# Fitting a nanobody to peptide deformylase

This site on peptide deformylase from Planctomycetota mixes acidic side chains, aromatic rings and exposed loop backbone. A binder has to cover the greasy surfaces while compensating the polar groups for any water it displaces.

Target sequence: MEADPQSLEIVIHPHEVLRQQAEPVAAVTDEVRGVAGRMIELMHEAPGVGLAAPQVGLSWRLFVVNATGEPGDDVVFINPRFIELGRDQDVYDEGCLSLPEITVNVRRPTRAVIEAQGLDGEVFRLESDEFPARVWQHEYDHLDGVLIIDKMSPTDRIANRVALKALEEG

Starting nanobody (VHH): QVQLQESGGGLVQPGGSLRLSCAASGDISRIFVLGWYRQSPGKQRELVATISRSGRTKHVYSVKGRFTISRENAKNAWYLQMNSLKPEDTGVYYCHAFLGVEIQSWGQGTQVTVSS

The predicted pose of the binder on its target:
């Protein structure tokens, strides 16, 4: 599949691609590097702390993260997998660039070890028991067609009902 | 919801010191990372320093050794101690918090001017 990086834009629920199981990236080509670079630009323009390829209309197992806001801290995760998820969990608010005006209280493991390929094609491993661990899990869910609206409590469903209906009908 | 309010800015000579404060109100238990950002005239806003909930800090290279971010839990306040100030440090300083994935809050900003 050929993707033009400059044509990419953030897609909004209920766009079909957001619900697809993303495909592994077979090779880290110049096309993949160009898309990742454009996704980093879109993430910063939004602004956001993460962006997954389904959110820009591509069914690829790729996401980008910058959990600090520092320009040198952009990380590209290609074909990511969790090596370990901690047993302890906490609950925090999450939004999503593809779900404007939606906020969900999401329970997740507090610690994660993630493995992925970078833009050089080499495998790397990261560990965190802080904010990045939550961001990685959020972005990883997009690769499996999972959105935070799938994780709403009854209270969250009530609170988000009007905004969600507006997205799905518009 | 979290509201952030900065204070402590002002005019200072090169080599001088200022301490910026960020007062937080609302559900402050939700703050994952608190940061100080600055925006110099004609430039984009840039990160200066962060402190995590666990107290881990990070400072950008240009301020390492001169600025220190800290937290005072009893007052729901964060600080940026700025020493050895240079004209290049002039700008509007903003307090910012990550409250969750894609959830954040900004303060209104406080002016710091370093001039001889």
């Amino acid at each position: 599949m050929e993707a033009d990086p400059q044509s990419l834009e953030i897609v909004i629920h209920p766009h079909e691609v957001l619900r697809q199981q993303a495909e592994p990236v077979a090779a880290v080509t110049d096309e993949v590097r160009g898309v990742a670079g454009r996704m980093i630009e879109l993430m910063h323009e939004a602004p956001g702390v993460g962006l997954a390829a389904p959110q820009v209309g591509l069914s690829w197992r790729l996401f980008v993260v910058n959990a600090t806001g520092e320009p040198g801290d952009d990380v590209v995760f290609i074909n990511p997998r969790f090596i370990e998820l901690g047993r302890d969990q906490d609950v925090y608010d999450e939004g999503c660039l593809s779900l404007p005006e939606i906020t969900v209280n999401v329970r997740r493991p507090t610690r994660a070890v993630i493995e992925a390929q970078g833009l050089d094609g080499e495998v790397f491993r990261l560990e965190s028991d802080e904010f990045p661990a939550r961001v990685w899990q959020h972005e990883y869910d997009h690769l499996d067609g999972v959105l935070i609206i799938d994780k709403m409590s009854p209270t969250d469903r009530i609170a988000n009902r009007v905004a969600l209906k507006a997205l799905e009908e518009g | 919801q979290v509201q952030l309010q900065e204070s402590g800015g002002g005019l200072v000579q090169p080599g001088g010191s200022l301490r910026l404060s960020c007062a937080a109100s609302g559900d402050i238990s939700r703050i994952f990372v608190l940061g100080w950002y600055r925006q110099s005239p004609g430039k984009q806003r840039e990160l200066v320093a962060t402190i995590s909930r666990s107290g881990r800090t990070k400072h950008v290279y240009s301020v390492k050794g001169r600025f220190t971010i800290s937290r005072e839990n009893a007052k729901n306040a964060w600080y940026l101690q700025m020493n050895s100030l240079k004209p290049e440090d002039t700008g509007v300083y903003y307090c910012h918090a990550f409250l969750g994935v894609e959830i954040q809050s900004w303060g209104q900003g406080t002016q710091v001017t370093v001039s001889s």

All structures here, and all verdicts on binding, are computed rather than measured. Residues are numbered sequentially along each chain, without an antibody numbering scheme. Each design is made from the running best and compared with it, beginning with the starting nanobody.

## E102P

Problem: Binder E102, in CDR3, becomes proline. How does the design fare?

Solution: It ranks far worse and is dropped. The glutamate hydrogen-bonds to the backbone of target V49 and G50 and rests against G48, G95, C96 and L97. With proline, no reliable binding arrangement emerges, perhaps because the ring cannot supply those bonds and constrains the loop.

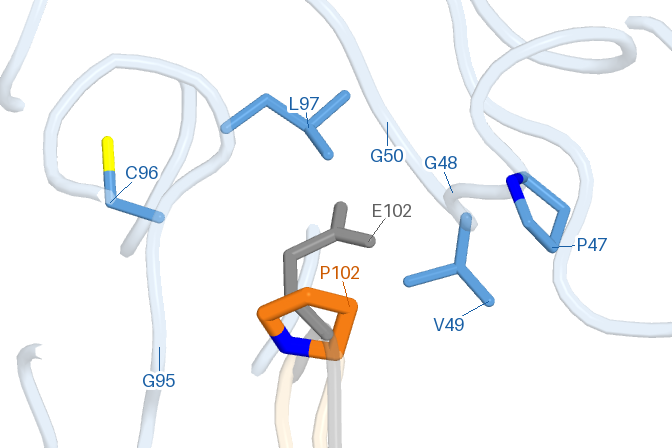
E102P beside target V49, G50 and G95, with the old side chain gray, the new one orange and target residues blue. In every panel, a dashed line is a polar contact in that particular model; the text goes by what most predictions agree on, which may be fewer bonds.

## S52D

Problem: What follows when binder S52, in CDR2, becomes aspartate?

Solution: The swap is computed to be favorable and joins the running best. Serine's hydrogen bond to target E130 is lost, and aspartate sits near the similarly charged target E70. Neither explains a gain, which may come from new contacts of binder L47, K58 and F98 with target P71, E70 and G69, respectively.

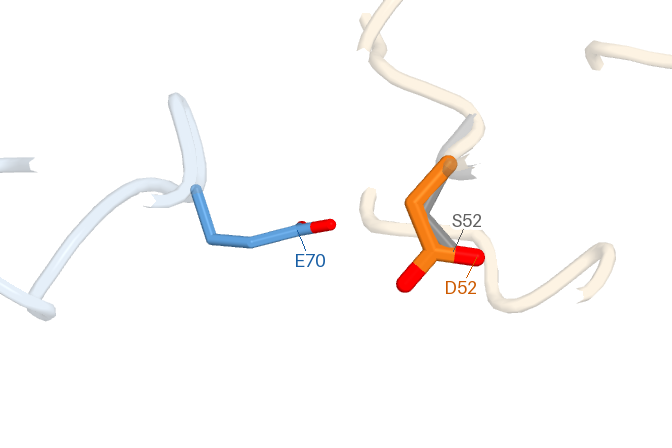
S52D near target E70, with the old binder laid onto the new pose.

## F32M

Problem: Binder F32, in CDR1, trades its ring for flexible methionine. What is the effect?

Solution: The modelled interaction gets weaker, so F32 stays. Methionine keeps the contact with target F131 and adds Y92, but elsewhere the binder loses its hold on target P47, G69 and P71. Those losses may outweigh the local gain.

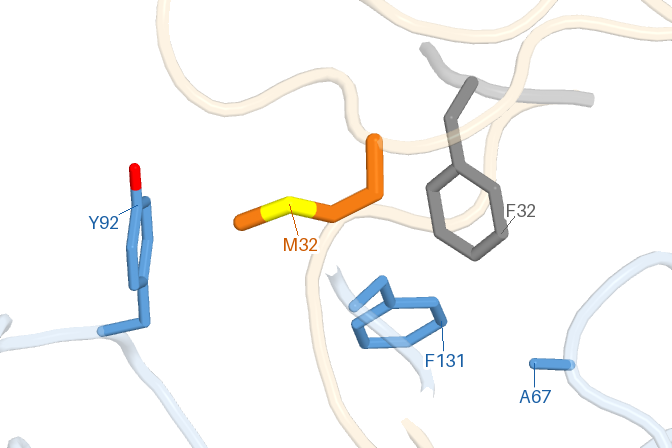
F32M with target A67, Y92 and F131.

## G100R

Problem: What happens when binder G100, in CDR3, becomes arginine?

Solution: The design underperforms badly in silico and is discarded. Glycine only grazes target V49 and F131, yet with arginine the binder cannot be placed with confidence. The loop may need glycine's small size or backbone freedom.

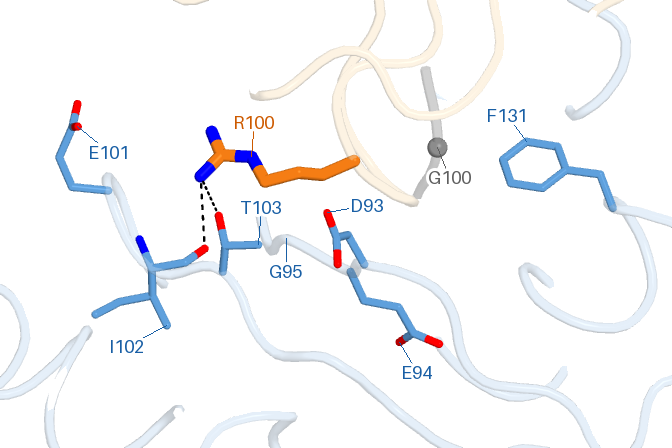
G100R near target D93, E94, G95 and F131.

## F98N

Problem: Binder F98, in CDR3, becomes small, polar asparagine. How does the complex respond?

Solution: The swap is predicted to destabilize it and is not kept. Phenylalanine lies against target P47, G48, V49 and G69, whereas asparagine meets only F131 in a shifted pose. The ring's broad surface is probably missed.

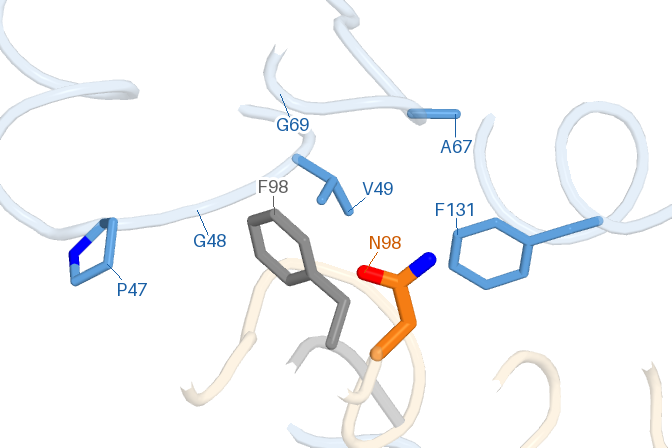
F98N with target P47, G48, V49, G69 and F131.

## I103V

Problem: What does shortening binder I103, in CDR3, to valine do?

Solution: It is computed to be unfavorable, and isoleucine remains. Either residue contacts target D93 and E94, so the local contacts do not explain the result. Farther away, binder L47 and F98 part from target P71 and G69.

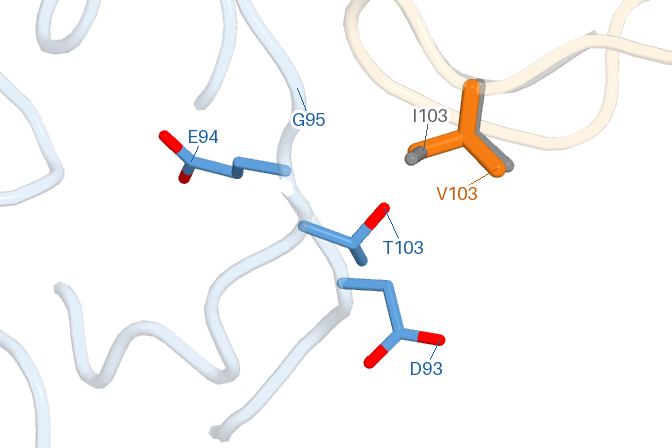
I103V beside target D93 and E94.

## F32Y

Problem: Binder F32 gains a hydroxyl as tyrosine. Where does this design rank?

Solution: It ranks worse and is set aside. Tyrosine reaches target Y92 as well as F131, but the binder moves and loses contact with target P47 and P71. As with methionine in this background, the cost may lie elsewhere in the interface.

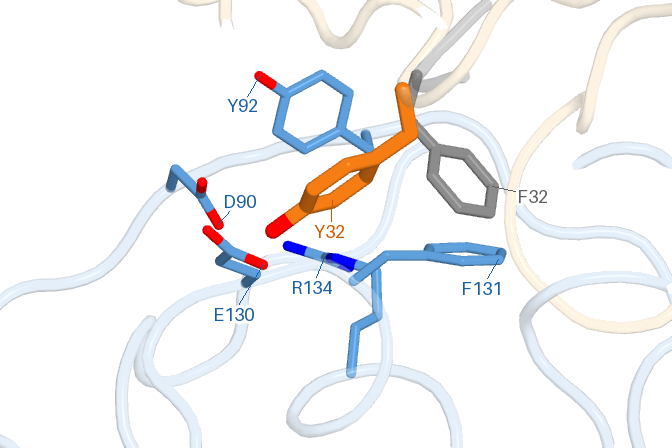
F32Y near target Y92, F131 and R134, with the old binder laid onto the new pose.

## F98P

Problem: What results from proline in place of binder F98?

Solution: The modelled interaction weakens, so F98 is retained. The ring's packing along target P47, G48, V49 and G69 shrinks to a glancing touch on V49. In the altered pose, binder E102 gains hydrogen bonds to target Q55 and the L97 backbone, apparently too little to make up for the ring.

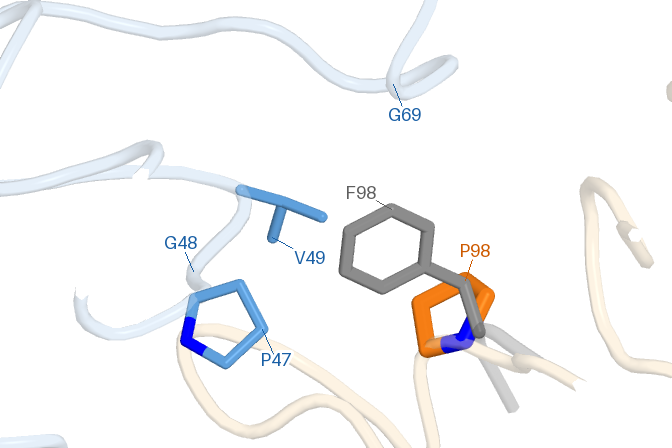
F98P with target P47, G48, V49 and G69.

## S54K and F98Y

Problem: Binder S54, in CDR2, becomes lysine while F98 becomes tyrosine. How does the pair perform?

Solution: It outperforms the running best in silico, and both swaps carry forward. Serine has no steady partner, whereas lysine forms a salt bridge with target D129 and leans on E130, a natural match for this acidic patch. The pose shifts, setting binder Y98 against target V49, T68 and F131, and binder F32 against target Y92 and R134. Neither swap can be credited alone.

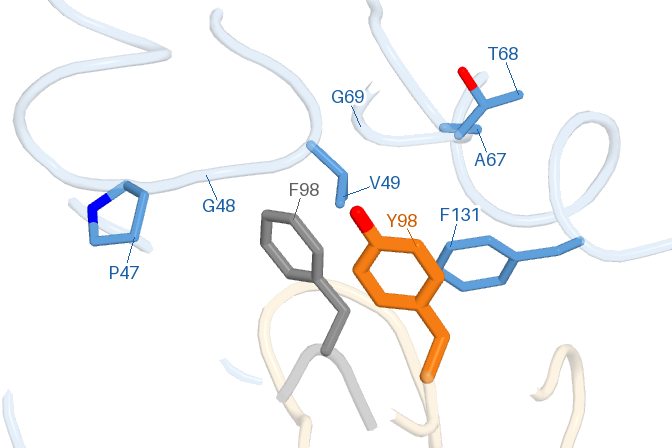
F98Y with target V49, T68 and F131.

## R30K and L99V

Problem: Binder R30, in CDR1, becomes lysine, and L99, in CDR3, becomes valine. What is the outcome?

Solution: The pair is computed to be unfavorable, and neither is kept. Arginine hydrogen-bonds to the target V91 backbone and lies against Y92, while lysine instead forms a salt bridge with D93. Valine loses leucine's faint contact with target Y92 and D93. Either swap could be responsible.

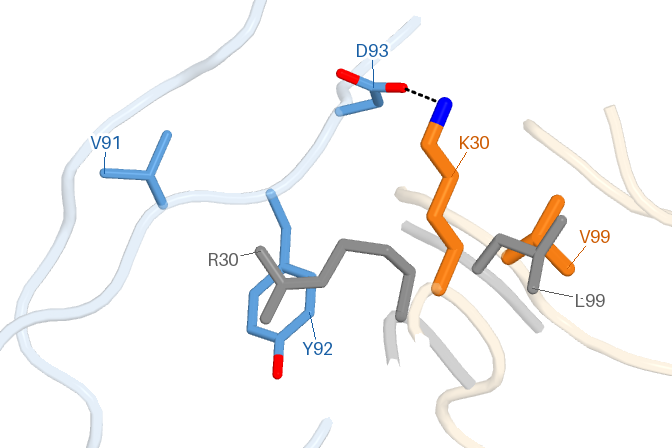
R30K and L99V near target V91, Y92 and D93.

## F32M alongside K54 and Y98

Problem: Binder F32 again becomes methionine, now with K54 and Y98 present. What is predicted?

Solution: The swap is predicted to stabilize the complex and enters the running best. Both side chains contact target Y92, F131 and R134, and binder R53 loses a salt bridge to target E130, so the contacts offer no clear explanation. Methionine's flexibility may suit this pose better than the earlier one: the same swap can have opposite effects in different backgrounds.

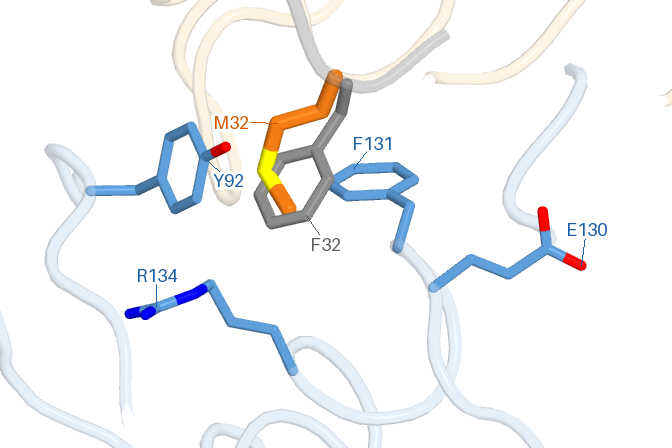
F32M among target Y92, F131 and R134.

## Y98N

Problem: How does asparagine compare with tyrosine at binder position 98?

Solution: It ranks far worse, and Y98 stays. Tyrosine spans target V49, A67 and F131, while asparagine retains only F131. The binder shifts, breaking its R53 hydrogen bond to target Y92 and its K54 salt bridge to target D129. Together with F98N and F98P, this suggests that an aromatic ring here helps seat the whole nanobody.

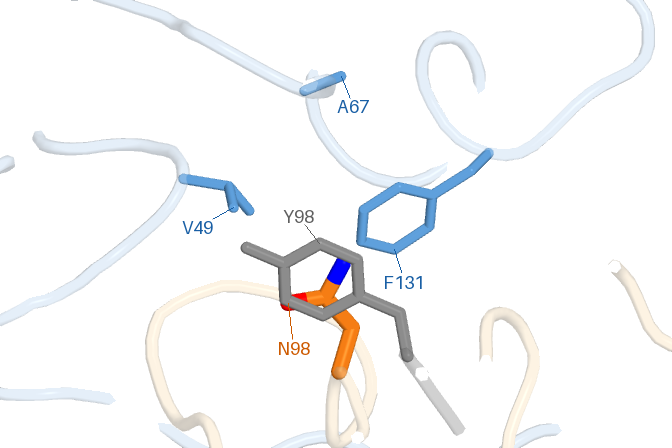
Y98N with target V49, A67 and F131.

## R53N

Problem: Binder R53, in CDR2, becomes asparagine. What changes?

Solution: The modelled interaction gets much weaker, so arginine is kept. It both hydrogen-bonds to and rests against target Y92, which asparagine scarcely reaches, probably because it is shorter. Binder K58 also loses its salt bridge with target D73.

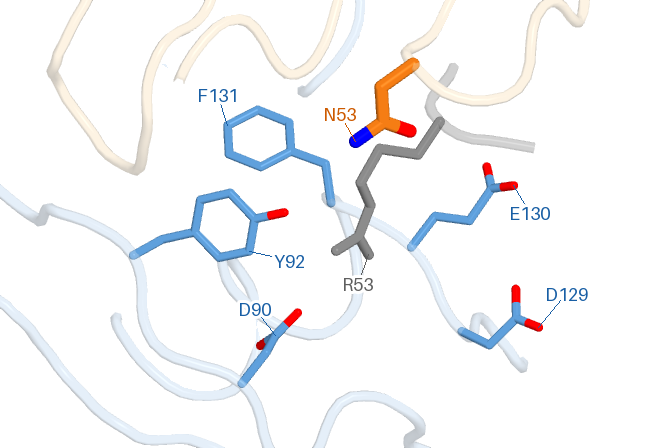
R53N near target Y92 and E130.

## R56L

Problem: What comes of swapping binder R56, in CDR2, for hydrophobic leucine?

Solution: The swap is computed to be strongly unfavorable and is rejected. Arginine forms salt bridges with target D129 and E130. Leucine has no charge to offer these carboxylates and finds no lasting contact.

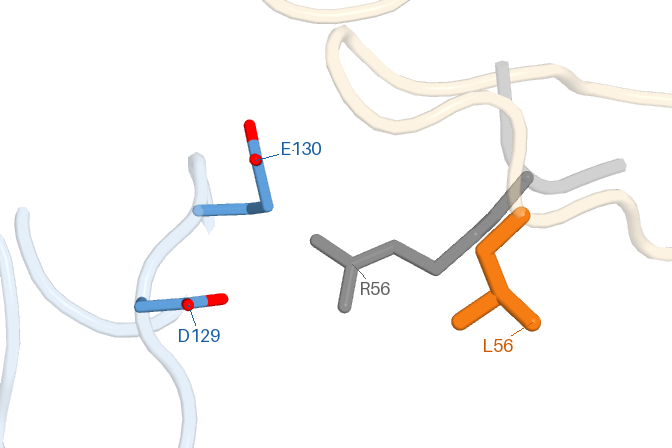
R56L beside target D129 and E130.

## V101I

Problem: Binder V101, in CDR3, grows into isoleucine. How does the ranking respond?

Solution: It is essentially unchanged, and the running best keeps valine. Both residues make backbone hydrogen bonds with target D93 and G95 and nestle against E94, R134, V135 and H138. Isoleucine also reaches target F131, a gain possibly offset as binder E102 loses its hydrogen bond to the target G50 backbone.

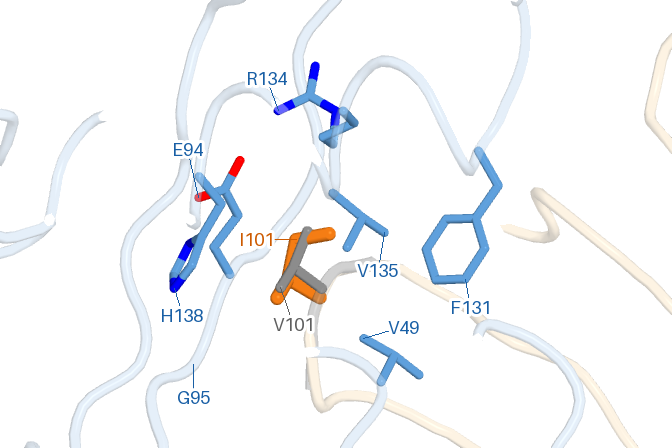
V101I among target E94, F131, R134, V135 and H138.

## G100Y

Problem: What does tyrosine do in place of binder G100?

Solution: The design ranks far worse, leaving glycine in place. Glycine lightly brushes target Y92, D93 and F131, while tyrosine yields no trustworthy pose. The parallel with arginine points to limited room or a need for glycine's backbone angles.

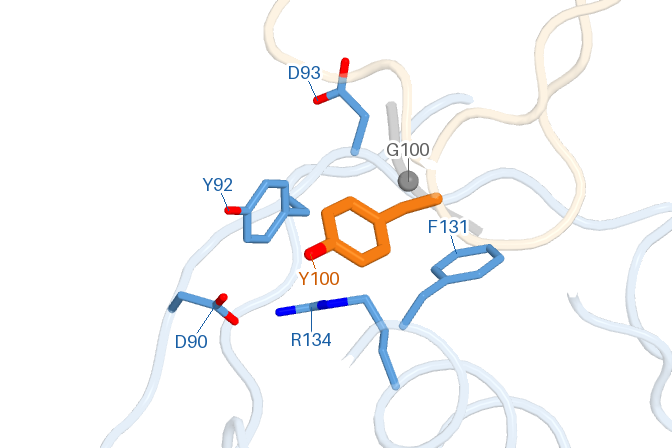
G100Y near target Y92, D93 and F131.

## R56K

Problem: Binder R56 becomes lysine, another positive residue. How does this design fare?

Solution: The swap is predicted to destabilize the complex greatly and is dropped. The salt bridges to target D129 and E130 vanish, and lysine settles on no partner. Since leucine fares badly too, arginine's reach and forked guanidinium group seem to matter beyond charge alone.

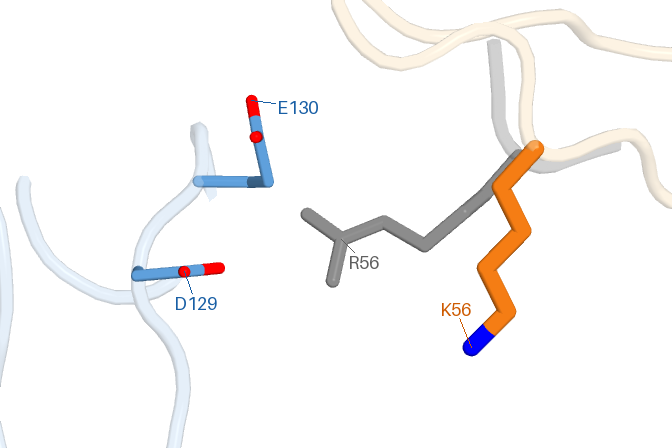
R56K beside target D129 and E130.

## D52S

Problem: Binder D52 returns to serine. What is the effect?

Solution: The modelled interaction gets stronger, and this becomes the running best. In the current pose aspartate presses against target E130, acid against acid. Serine hydrogen-bonds to that residue instead, probably relieving repulsion, and binder K54 gains contact with it too. Aspartate's earlier advantage may have depended on the earlier pose.

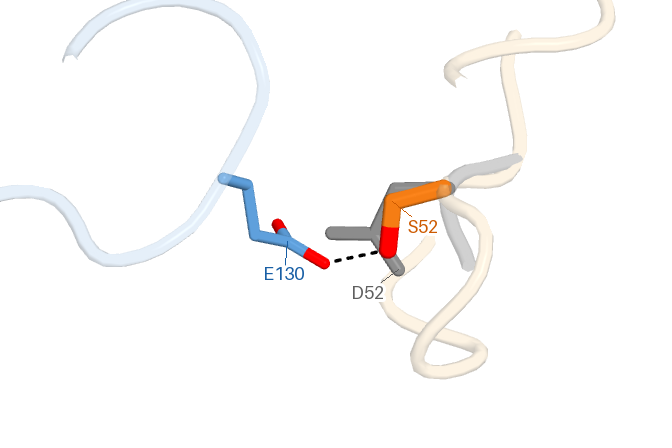
D52S beside target E130.

## F32M, S54K and F98Y together

The overall best design carries these three swaps, with position 52 back at serine. It ranks far better than the start, and its interface is predicted with confidence.

Final sequence: QVQLQESGGGLVQPGGSLRLSCAASGDISRIMVLGWYRQSPGKQRELVATISRKGRTKHVYSVKGRFTISRENAKNAWYLQMNSLKPEDTGVYYCHAYLGVEIQSWGQGTQVTVSS

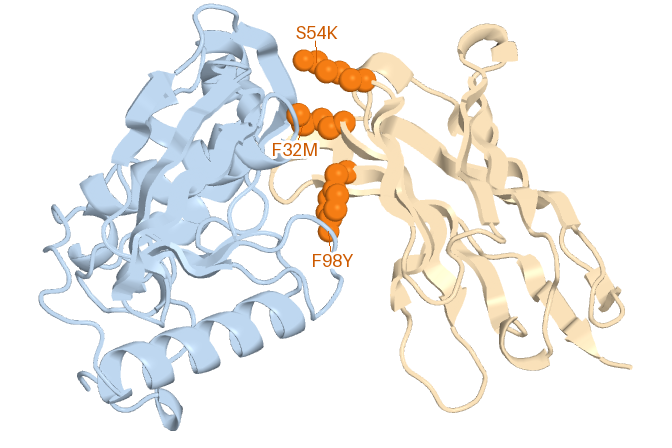
The whole final complex, target pale blue and binder pale orange, with the side chains changed by F32M, S54K and F98Y as orange spheres.

## What this target wants from a binder

In CDR3, the predictions favor an aromatic ring at binder position 98, facing target V49 and F131, and glycine at 100. Binder position 101 accepts valine or isoleucine, with its backbone bonded to target D93 and G95. Binder E102 bonds to target loop backbone, and isoleucine is preferred to valine at 103.

In CDR2, they favor arginine at 53 against target Y92 and arginine at 56 against target D129 and E130. Binder S52 and K54 complement the same acidic patch, although K54 is never tested apart from Y98. In CDR1, methionine at 32 is favored only in the background containing K54 and Y98.

The predictions argue against bulk at binder position 100, proline at 102, removing the ring at 98, shortening the arginines at 53 and 56, and an acid at 52 when it faces target E130.